The starting design is a nanobody that sits against an EthD domain-containing protein from Novosphingobium, with CDR2 along a target helix and CDR3 reaching to the target's strands.

Target sequence: MIKSVSLLFRNPSLSPEEFRAYWEDVHAPLVKKLLPGLIHYCGSFPVPGADTSPHGEAIDCDGIVELGWPDMATMNRDMASPAFNTPEREASSARLMDISRTKVRIVEQVDVDLGG

Starting nanobody: QVQLVESGGGLVQAGGSLRLSCAASGRTDSIFVMGWFRQAPGKERDIVAAITILSDEGYYADSVKGRFTISRDNAKNTVYLQMNSLKPEDTAVYYCNAGNAFGLRVNDPDSWGQGTQVTVSS

Numbering is sequential along each chain, not by an antibody scheme. Binder T52 hydrogen-bonds to target N76, binder F102 nestles among target S6, L8, M97, T102 and V104, and the CDR3 backbone hydrogen-bonds to target N85, R89 and E90. All structures, and all verdicts on whether a replacement helps or harms binding, are computed rather than measured. Each variant is built on and compared with the parent, the best design so far.

What does N107→W do in CDR3?

Result: It is predicted to diminish binding, so the parent stays. N107 hydrogen-bonds to the backbone of target P87 and rests against E90. Tryptophan may be too bulky here, but the variant has no reliable pose to show this.

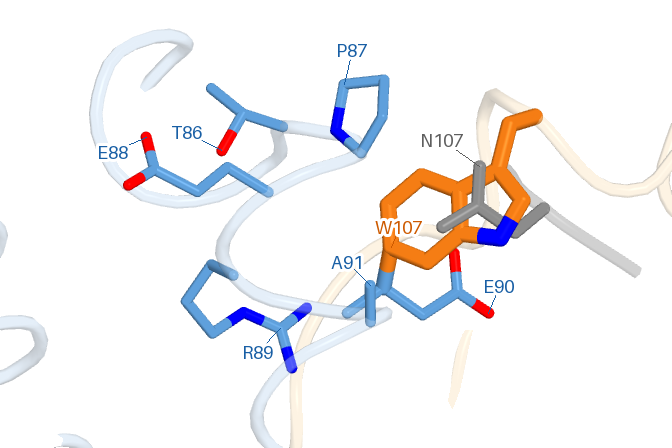
N107→W near target P87 and E90, with the old side chain gray, the new one orange and target residues blue. Here and below, any dashes link polar atoms that lie close in one sampled model; a bond that most other predictions lack is treated as absent in the text.

How does L54→Y fare in CDR2?

Result: This variant is predicted to bind more tightly and becomes the parent. Tyrosine keeps leucine's contact with target M72, and its ring may suit the methionine sulfur better. Nearby contacts shift too, with binder F32 now reaching target M75.

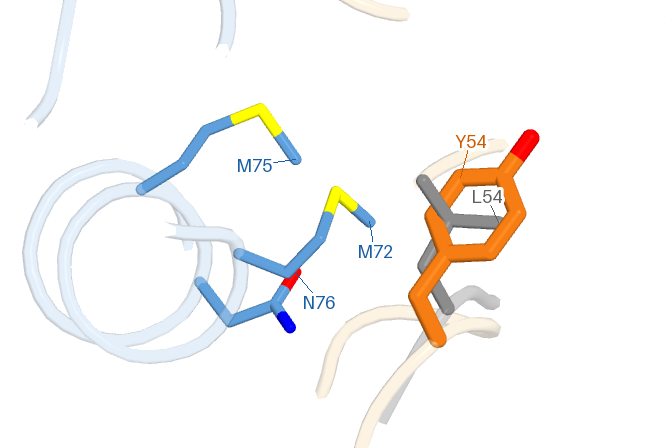
L54→Y beside target M72, M75 and N76.

What follows from Y59→K/N100→D/V106→T?

Result: The combination is computed to be favorable and is carried forward. T106 gives up valine's contact with target P87 but adds a side-chain hydrogen bond to E90. Binder K59 lies against target A80 and S81, while D100 has no lasting contact where asparagine grazed target I99. The new bond may help, but no replacement is isolated.

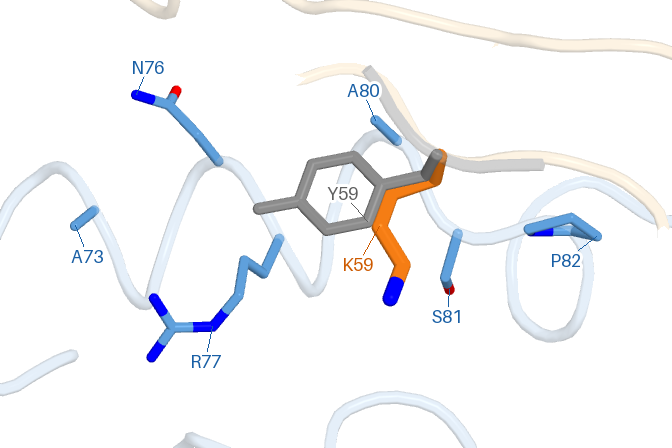
Y59→K near target R77, A80 and S81.

What happens with T52→Y?

Result: By the model, this variant is far less likely to bind, and it is dropped. Threonine fits against target N76 and hydrogen-bonds to it. A large ring probably cannot do the same, though no dependable pose emerges.

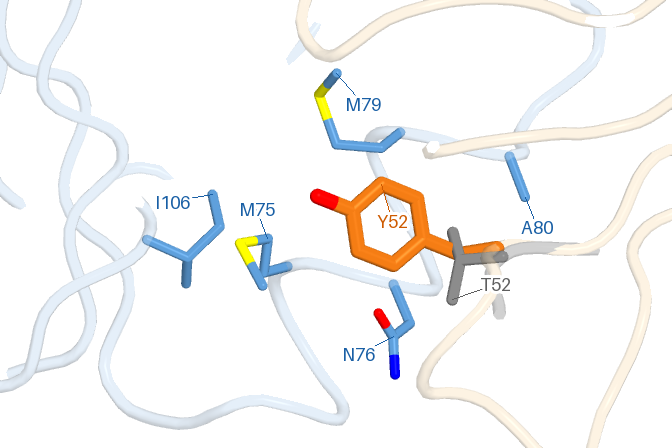
T52→Y among target N76, M79 and A80.

How does K59→Y/R105→G compare with the parent?

Result: It is a much poorer predicted binder and is set aside. Tyrosine keeps the contacts with target A80 and S81 and adds P82, and binder position 105 only skims the target before and after. The contacts do not explain the loss. Removing positive charge or loosening CDR3 with glycine might contribute.

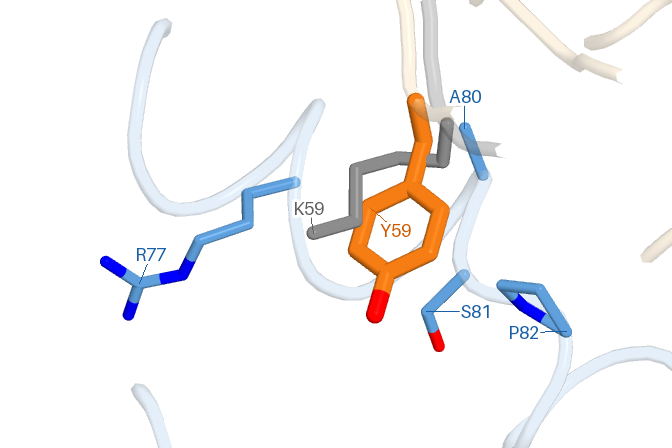
K59→Y beside target A80, S81 and P82.

What is the effect of A50→K?

Result: It is computed to be strongly unfavorable, so alanine stays. Its methyl group sits against target A80, where a long, charged side chain probably lacks room. The variant cannot be placed with confidence.

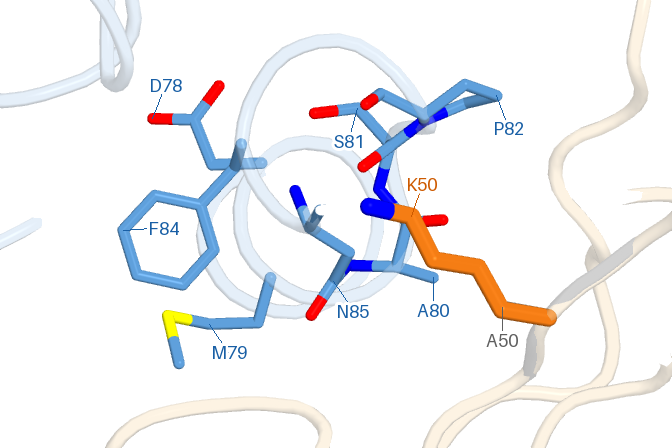
A50→K, laid onto the parent's pose, near target A80, P82 and N85.

What does A101→F do in CDR3?

Result: It is predicted to boost binding and joins the parent. Alanine touches only target V104, whereas phenylalanine also reaches S4, W69, M75, M79 and I106. The ring appears to fill a largely hydrophobic hollow between helix and strands.

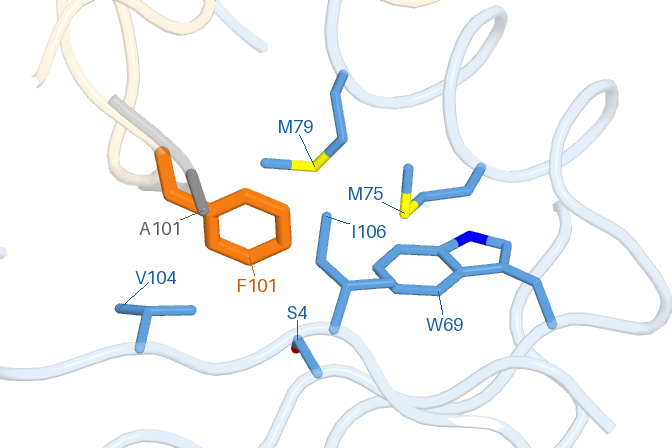
A101→F among target S4, W69, M75, M79, V104 and I106.

How does T52→I/S55→N fare?

Result: The pair is predicted to bind much more weakly and is discarded. Both positions still touch target N76, and isoleucine adds target A80, but threonine's hydrogen bond to N76 is gone. That loss is a plausible cause, although the replacement at 55 may share the blame.

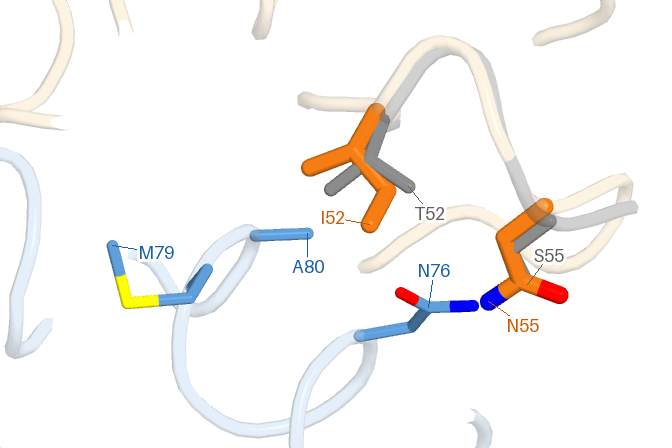
T52→I/S55→N beside target N76, M79 and A80.

What comes of D108→E?

Result: Predicted binding is essentially unchanged, and the parent is kept. Aspartate only brushes target E90. The longer glutamate brings its negative charge close to that of E90, apparently at little cost.

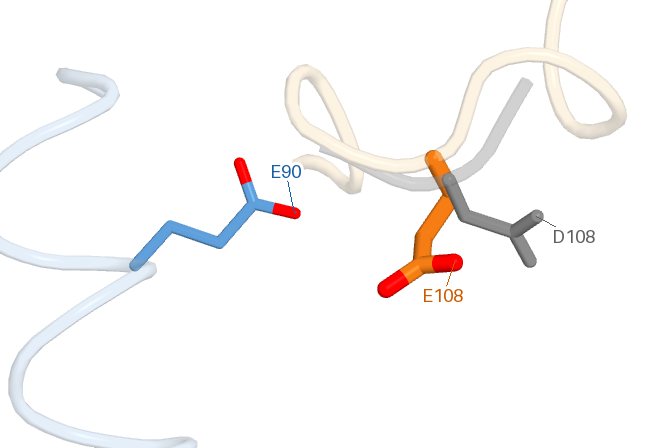
D108→E near target E90.

What happens with I51→F/K59→N/R105→N?

Result: This variant is less likely to bind, by the model, and is not kept. Binder positions 51 and 105 remain marginal to the interface. N59 loses lysine's contact with target R77, and binder T52 loses target M79, though other contacts form. The cause cannot be assigned to one replacement.

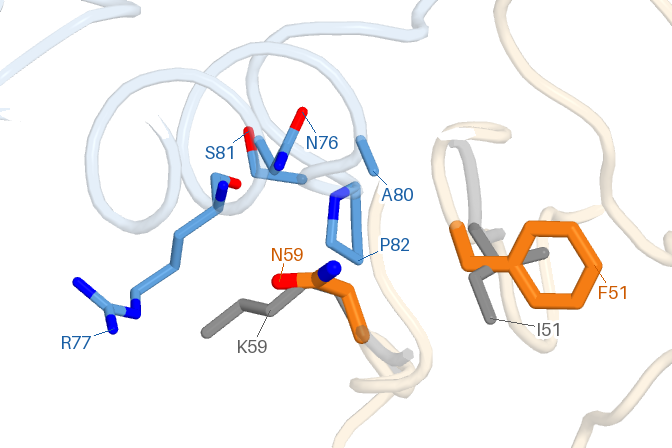
I51→F/K59→N near target R77, A80 and S81.

How does S55→V/F101→M compare?

Result: It is predicted to diminish binding sharply, so the parent stands. Valine touches target N76 as serine does. Methionine keeps target V104 and I106 but loses S4, W69, M75 and M79, suggesting that a flexible chain fills the hollow less well than a ring. Valine may also contribute.

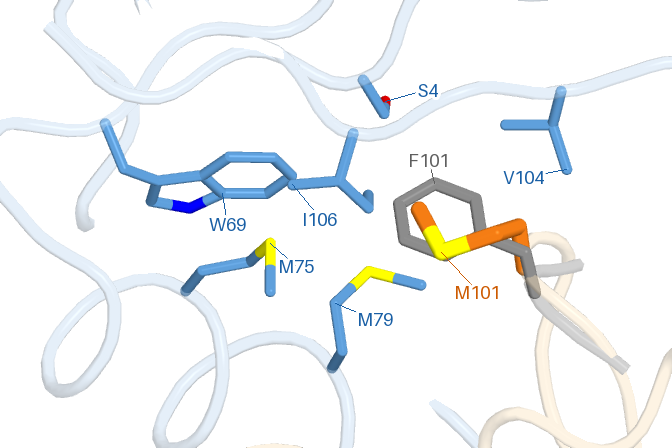
F101→M among target W69, M75, M79, V104 and I106.

What is the effect of R105→K?

Result: It is computed to be about neutral, and arginine stays. Both side chains are positive and only graze target E90, so the interface changes little.

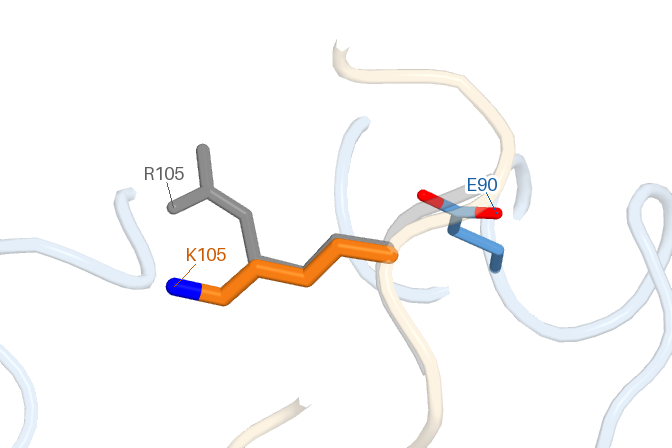
R105→K near target E90.

What follows from K59→Y/F101→A/T106→L?

Result: This is a far poorer predicted binder, and it is dropped. A101 retains only target V104. L106 gains target T86 and P87 but loses the side-chain hydrogen bond to E90, and Y59 trades target R77 and S81 for P82. Emptying the hollow probably matters, given the effect of A101→F alone, but the other replacements may add to the loss.

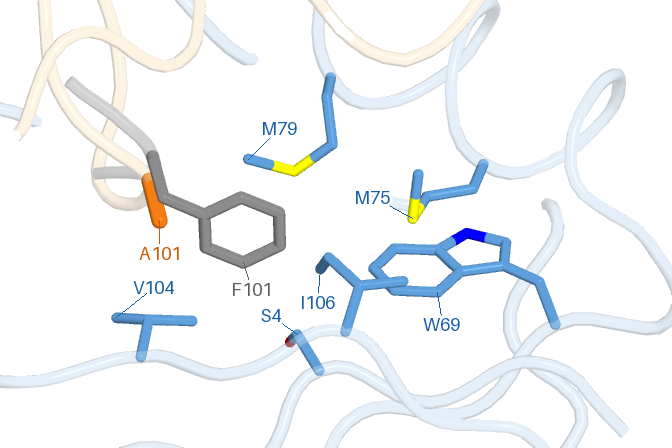
F101→A among target W69, M75, M79, V104 and I106.

What comes of S55→G/K59→N?

Result: By the model, this variant is more likely to bind, and it becomes the parent. N59 hydrogen-bonds to the backbone of target R77, where lysine only made contact, and adds P82 to A80 and S81. G55 nearly lets go of target N76, while the backbone of binder Y54 bonds to it. Both N59 and that Y54 bond also appear in the unfavorable I51→F/K59→N/R105→N, so context seems to matter, and neither replacement earns sole credit.

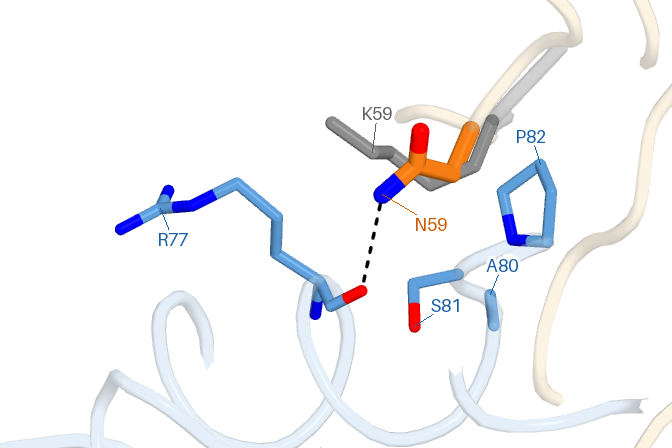
K59→N beside target R77, A80, S81 and P82.

How does F32→E/N107→G fare?

Result: It is predicted to bind more weakly and is set aside. F32, in CDR1, leans on target M75 and M79, a nonpolar patch where glutamate finds no stable contact. G107 keeps the backbone hydrogen bond to target E90 but loses asparagine's packing there. Either loss could matter.

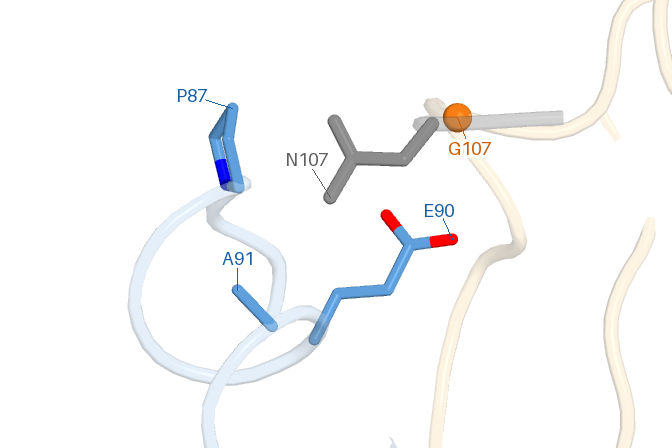
N107→G near target P87, E90 and A91.

What does A50→M do?

Result: It is computed to be unfavorable, so alanine remains. Methionine reaches beyond target A80 to S81, P82 and N85, while binder N59 loses its contact with target P82. As with lysine here, extra bulk may disturb the neighbors' fit.

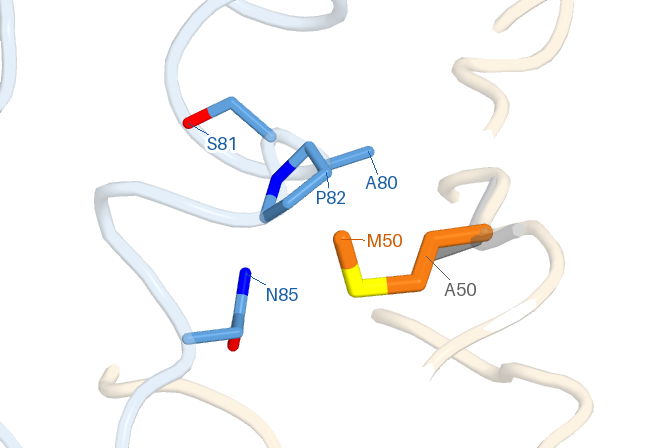
A50→M beside target A80, S81, P82 and N85.

The best design overall carries L54→Y/S55→G/Y59→N/N100→D/A101→F/V106→T and is a far better predicted binder than the start.

Final sequence: QVQLVESGGGLVQAGGSLRLSCAASGRTDSIFVMGWFRQAPGKERDIVAAITIYGDEGNYADSVKGRFTISRDNAKNTVYLQMNSLKPEDTAVYYCNAGDFFGLRTNDPDSWGQGTQVTVSS

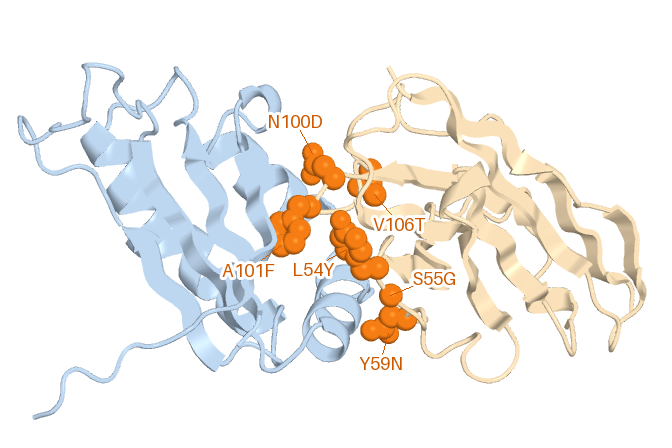
The final complex, with the target pale blue, the binder pale orange and side chains that differ from the start as orange spheres.

Against this target, the predictions favor aromatic side chains on the nonpolar surfaces: binder F101 between target M79 and V104, F102 on the strands (never varied here), Y54 on target M72, and F32 on target M75 and M79. Around them, they favor compact hydrogen-bonding residues: binder T52 for target N76, T106 and N107 for target E90, and N59, together with G55, for the backbone of target R77. Several of these preferences rest on combined replacements. Conservative changes at binder positions 105 and 108 appear tolerated. The predictions argue against long side chains at 50, large rings at 52 or 107, and removing the ring at 101.